Lessons from a nanobody against a HigB domain protein

An arginine on a helix near the target's N terminus stands out at this site, with residues from all three CDR loops of the starting nanobody gathered around it. The target is a bacterial HigB domain-containing protein, annotated as the antitoxin component of a toxin-antitoxin system.

Target sequence: MHIIARKTLIEFAEKYPDAKAPLKRWWTVCRKNNFGSFAELKRTFGSADIVLNCLIFNIGEGKYRLVARVNFTAYRLWIKYILPHKAYEKLNLREDEKCQ

Starting nanobody: QVQLQESGGGLVQAGGSLRLSCAASGSISSDDDMGWYRQAPGKQRELVAVINPEEIYYADSVKGRFTISRDNAKNTVYLQMDSLRPEDTAVYYCNAHDYLYTFQSYWGQGTQVTVSS

Numbering is sequential along each chain, with no antibody scheme. All structures and outcomes here come from a prediction model's assessment of the interface, and none is measured in an assay.

The arginine is the target's R6. The binder's D31 and D33 in CDR1, N52 in CDR2 and Y99 in CDR3 all meet it. CDR2 also reaches the target's N-terminal strand, while CDR3 lies across helices carrying I10, K20, K24 and W27. Each mutant is made from the running best, initially the starting design, and compared with it.

We begin with Y to T at position 99, a large predicted loss. The binder's tyrosine rests against the target's R6 and W27, partners that suit an aromatic ring. The mutant cannot be placed with confidence, perhaps because threonine is too short to fill that space.

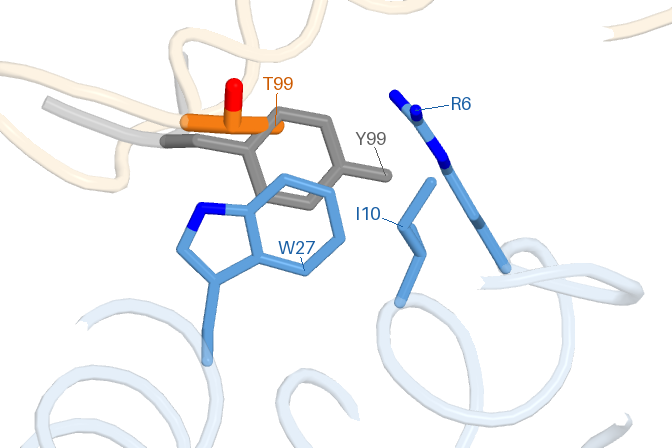
Y to T at position 99, overlaid on the earlier pose near target R6, I10 and W27, with the old side chain gray, the new one orange and target residues blue. The close-ups each come from a single predicted structure, whose polar contacts are dashed; the text counts only contacts that most of the models share.

With L to F at position 100, predicted affinity decreases sharply. The leucine's contact is a backbone hydrogen bond to the target's K24, which phenylalanine could also make. No reliable pose emerges, so a poor fit for the bulkier ring is only a guess.

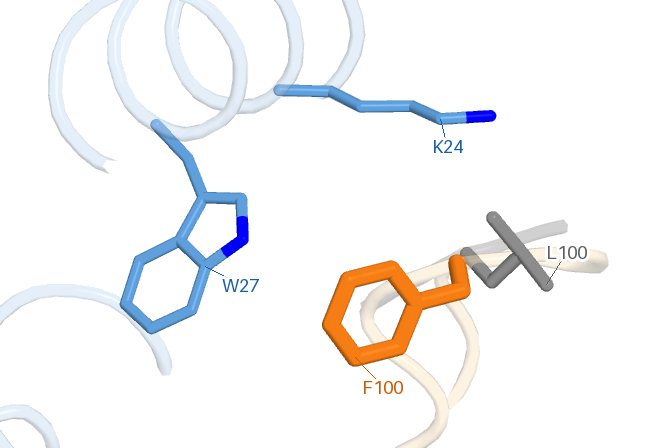
L to F at position 100, overlaid on the earlier pose beside target K24 and W27.

The next mutant pairs E to S at position 54 with Q to P at position 104, and is much less likely to bind, by the model. The binder's E54 hydrogen-bonds to the target's H2 and forms a salt bridge with R31, whereas its Q104 only grazes K20. Serine removes a charge and proline constrains the backbone. The pose is uncertain, and neither edit can be singled out.

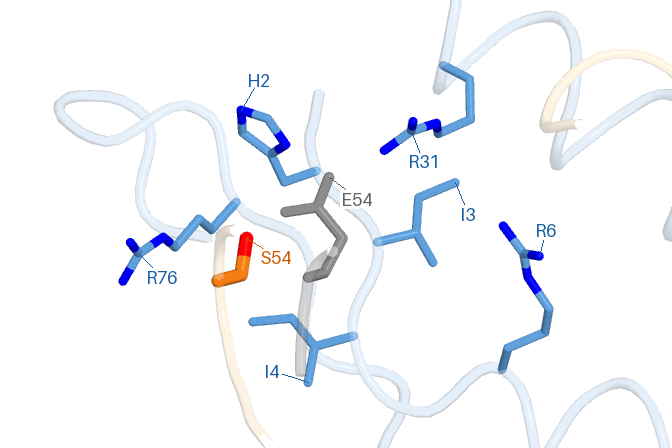
E to S at position 54, with target H2, I3, I4, R6, R31 and R76.

Y to P at position 99 is predicted to destabilize the complex severely. No dependable pose is found. Like threonine, proline probably cannot replace the aromatic surface lying against the target's R6 and W27.

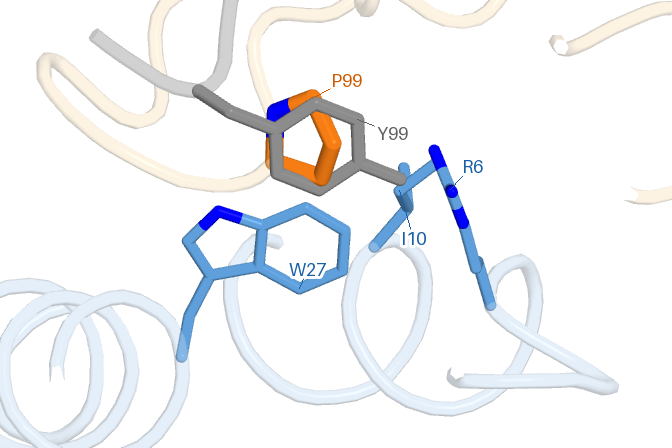
Y to P at position 99, overlaid on the earlier pose near target R6, I10 and W27.

E to L at position 55 gives a large predicted loss. The glutamate lies against the target's I4 and hydrogen-bonds to the backbone of A5. Leucine's side chain cannot make that bond, which may be why the model finds no convincing placement.

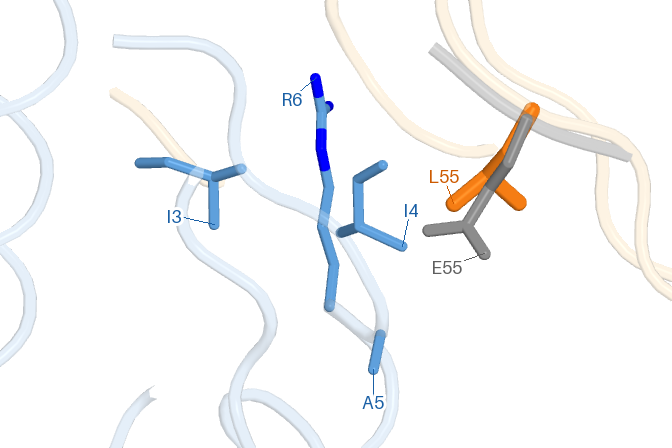
E to L at position 55, overlaid on the earlier pose along target I3, I4, A5 and R6.

L to E at position 100 gives a large predicted gain and joins the running best. The glutamate itself scarcely reaches the target's K24, giving up the backbone hydrogen bond in this model. Its neighbors gain instead: the binder's H97 meets the target's K7, Y99 hydrogen-bonds to the K7 backbone, and the T102 backbone bonds to K20. An acid may suit this lysine-rich surface better than leucine or phenylalanine, letting the loop settle.

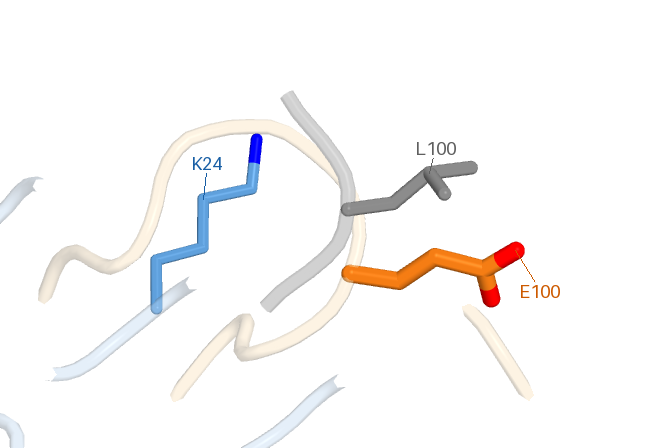
L to E at position 100, beside target K24.

Combining H to D at position 97 with T to W at position 102 lowers predicted affinity greatly. The histidine sits against the target's K7 and I10, and the threonine's backbone bonds to K20. Either a charge beside I10 or tryptophan's bulk could be responsible, and there is no trustworthy pose to consult.

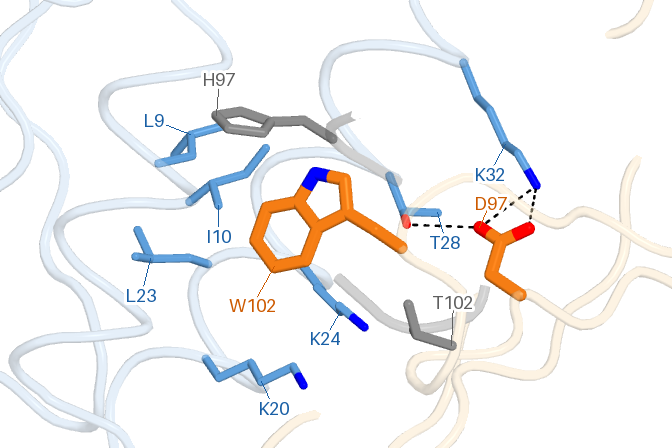
T to W at position 102 and H to D at position 97, with target L9, I10, K20, L23, K24, T28 and K32.

H to M at position 97 is predicted to stabilize the complex and is carried forward. Methionine keeps the contacts with the target's K7 and I10, and its flexible nonpolar chain plausibly fits isoleucine and the lysine stem better. Elsewhere, the binder's Y37 gains a hydrogen bond to the target's E11, while Y99 loses touch with L9.

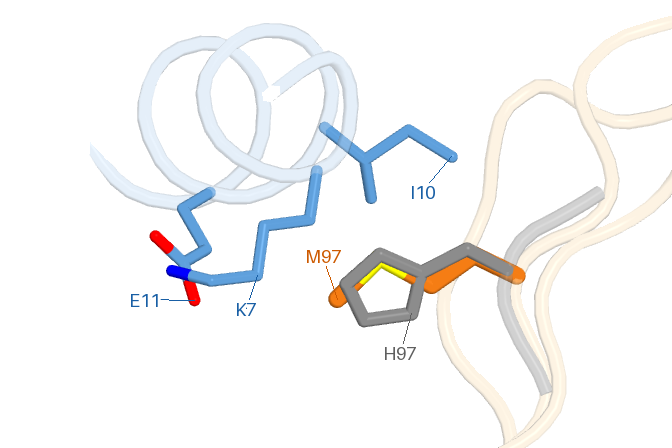
H to M at position 97, with target K7, I10 and E11.

After Y to A at position 99, the design is far less likely to bind, by the model. Alanine still touches the target's R6, I10 and W27, but offers little surface and loses the hydrogen bonds to the R6 and K7 backbone. The binder's E54 also loses its bond to H2, and E55 its hold on I4 and A5, suggesting that the ring helps position CDR2.

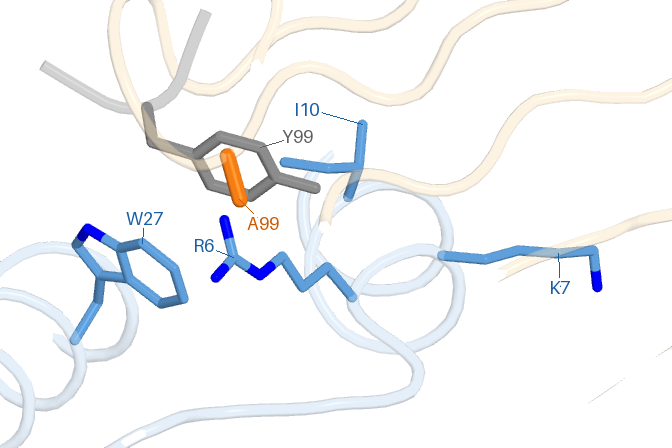
Y to A at position 99, with target R6, K7, I10 and W27.

D to E at position 98 together with Y to F at position 99 increases predicted affinity, and both edits enter the running best. Either acid at 98 only brushes the target's I10. Phenylalanine keeps the packing on R6, I10 and W27 without tyrosine's hydrogen bonds, and the binder's F103 loses contact with A13. The hydroxyl thus seems dispensable, but the contacts do not explain the gain, and neither edit can claim it alone.

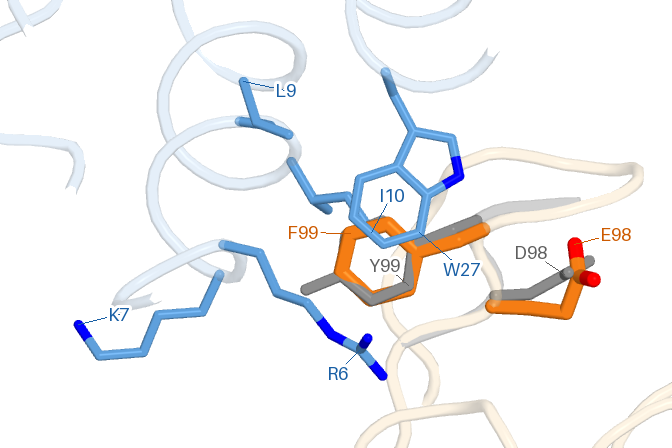
Y to F at position 99 and D to E at position 98, with target R6, K7, L9, I10 and W27.

Y to R at position 101 leaves predicted affinity about level, so the running best stands. Both residues bond to the target's K24 through their backbone. A salt bridge appears between the binder's E100 and the target's R31, without evident benefit.

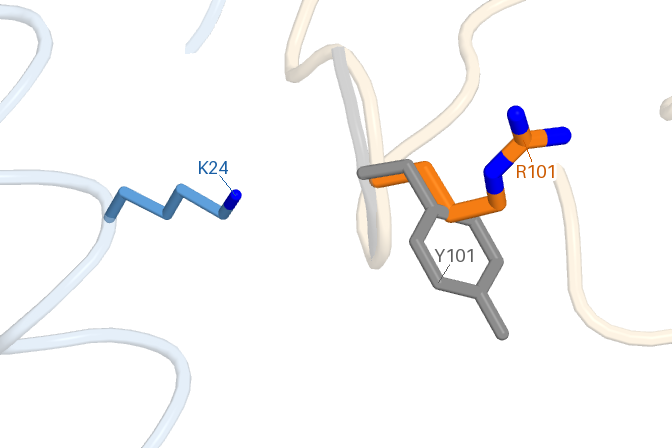
Y to R at position 101, beside target K24.

Y to F at position 101 is likewise predicted to be neutral and is not kept. The backbone bond to the target's K24 persists, suggesting that the main chain does the work here.

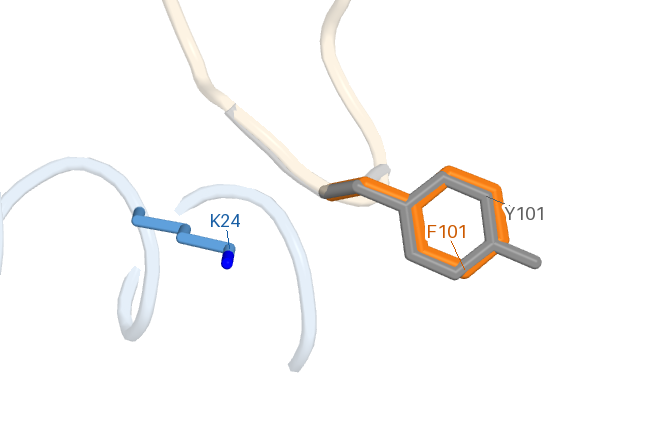
Y to F at position 101, beside target K24.

F to V at position 99 brings a steep predicted loss, with no credible pose. Valine is nonpolar but presumably too small to span the target's R6, I10 and W27, so hydrophobicity alone seems insufficient.

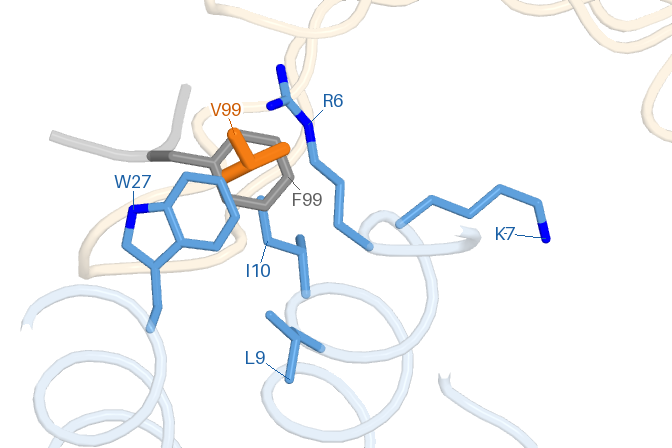
F to V at position 99, overlaid on the earlier pose among target R6, K7, L9, I10 and W27.

F to N at position 99 is predicted to destabilize the complex greatly. The model again cannot place the binder reliably. A short polar amide is probably a poor substitute for a ring against the target's I10 and W27.

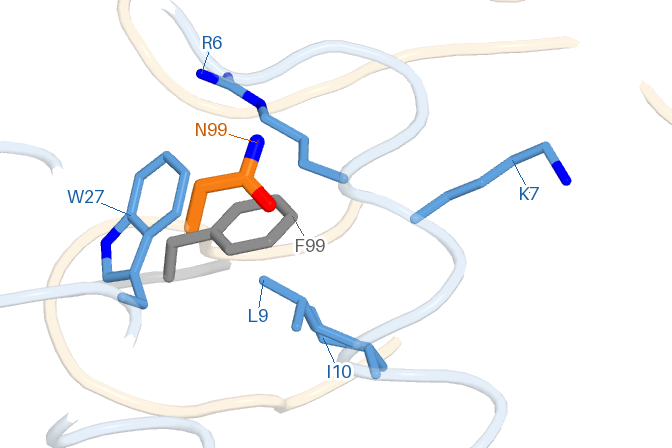
F to N at position 99, overlaid on the earlier pose among target R6, K7, L9, I10 and W27.

D to Y at position 31 makes little predicted difference, and the aspartate stays. The backbone hydrogen bond to the target's R6 survives, and the ring's new contact with the target's R31 brings no clear advantage.

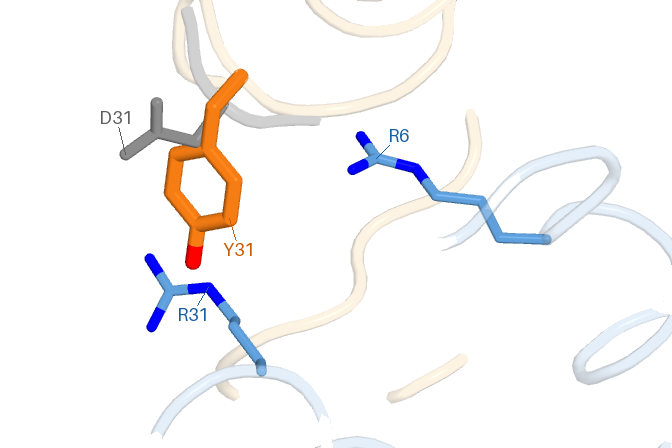
D to Y at position 31, with target R6 and R31.

With E to W at position 54, predicted affinity decreases. Tryptophan leans on the target's H2 and R6 but gives up the hydrogen bond to H2 and the salt bridge with R31. The binder's N52 loses contact with R6, and its E100 picks up a salt bridge with R31. The added packing apparently does not repay the lost polar contacts.

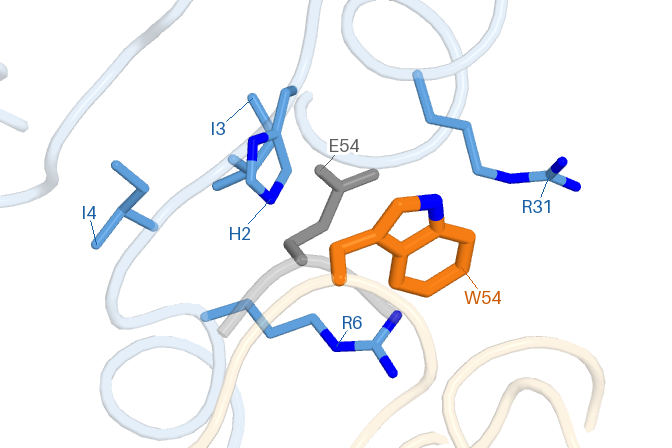
E to W at position 54, with target H2, I3, I4, R6 and R31.

E to M at position 98 plus S to L at position 105 is a large predicted loss. Position 98 remains on the fringe of the target's I10. Leucine trades serine's backbone hydrogen bond to the target's E14 for packing on I10 and E14, while the binder's F99 and F103 regain the target's L9 and A13, respectively. The lost bond or the lost acid may outweigh this packing, but the edits cannot be separated.

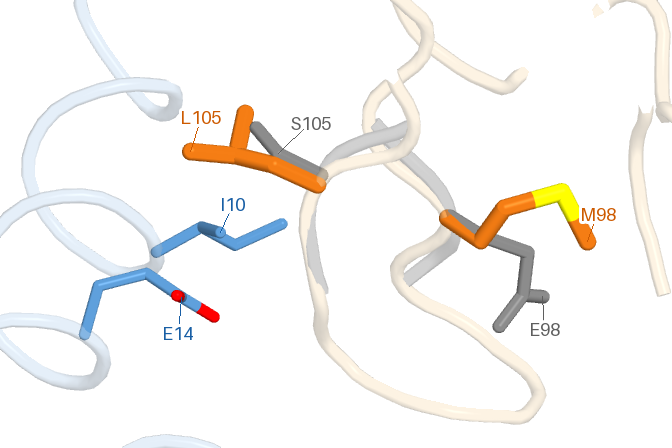
S to L at position 105 and E to M at position 98, with target I10 and E14.

F to P at position 99 makes binding much less likely, by the model. As when proline replaced tyrosine, no pose is dependable, probably because the ring against the target's R6, I10 and W27 is gone.

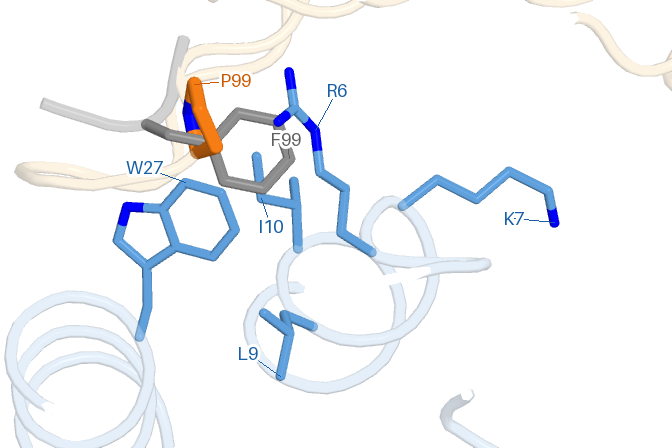
F to P at position 99, overlaid on the earlier pose among target R6, K7, L9, I10 and W27.

The best design overall carries H to M at position 97, D to E at position 98, Y to F at position 99 and L to E at position 100. It shows a large predicted gain over the start, and its interface is modelled with confidence.

Final nanobody: QVQLQESGGGLVQAGGSLRLSCAASGSISSDDDMGWYRQAPGKQRELVAVINPEEIYYADSVKGRFTISRDNAKNTVYLQMDSLRPEDTAVYYCNAMEFEYTFQSYWGQGTQVTVSS

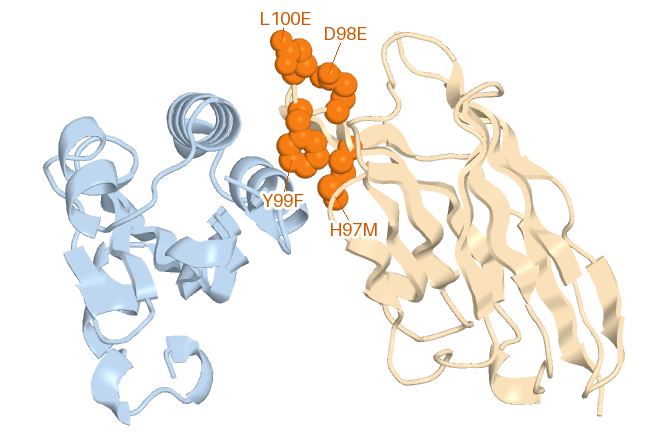
The whole final complex, with the target pale blue, the binder pale orange and side chains that differ from the start as orange spheres.

What the predictions favor against this target is a nonpolar center bordered by acids. Binder position 99 needs an aromatic ring against the target's R6, I10 and W27, and methionine suits position 97 beside K7 and I10. The binder's F103, never varied, covers the target's L9, I10, K20, L23, K24 and W27. Glutamate is favored at binder position 100 near the target's K24, at 54 facing H2 and R31, and at 55 beside I4 and A5, while the untested D33 pairs with the target's R6. Binder positions 31 and 101 bond through their backbone and tolerate the replacements tried. The predictions argue against small side chains or proline at 99, and against hydrophobic ones in place of the glutamates at 54, 55 and 100.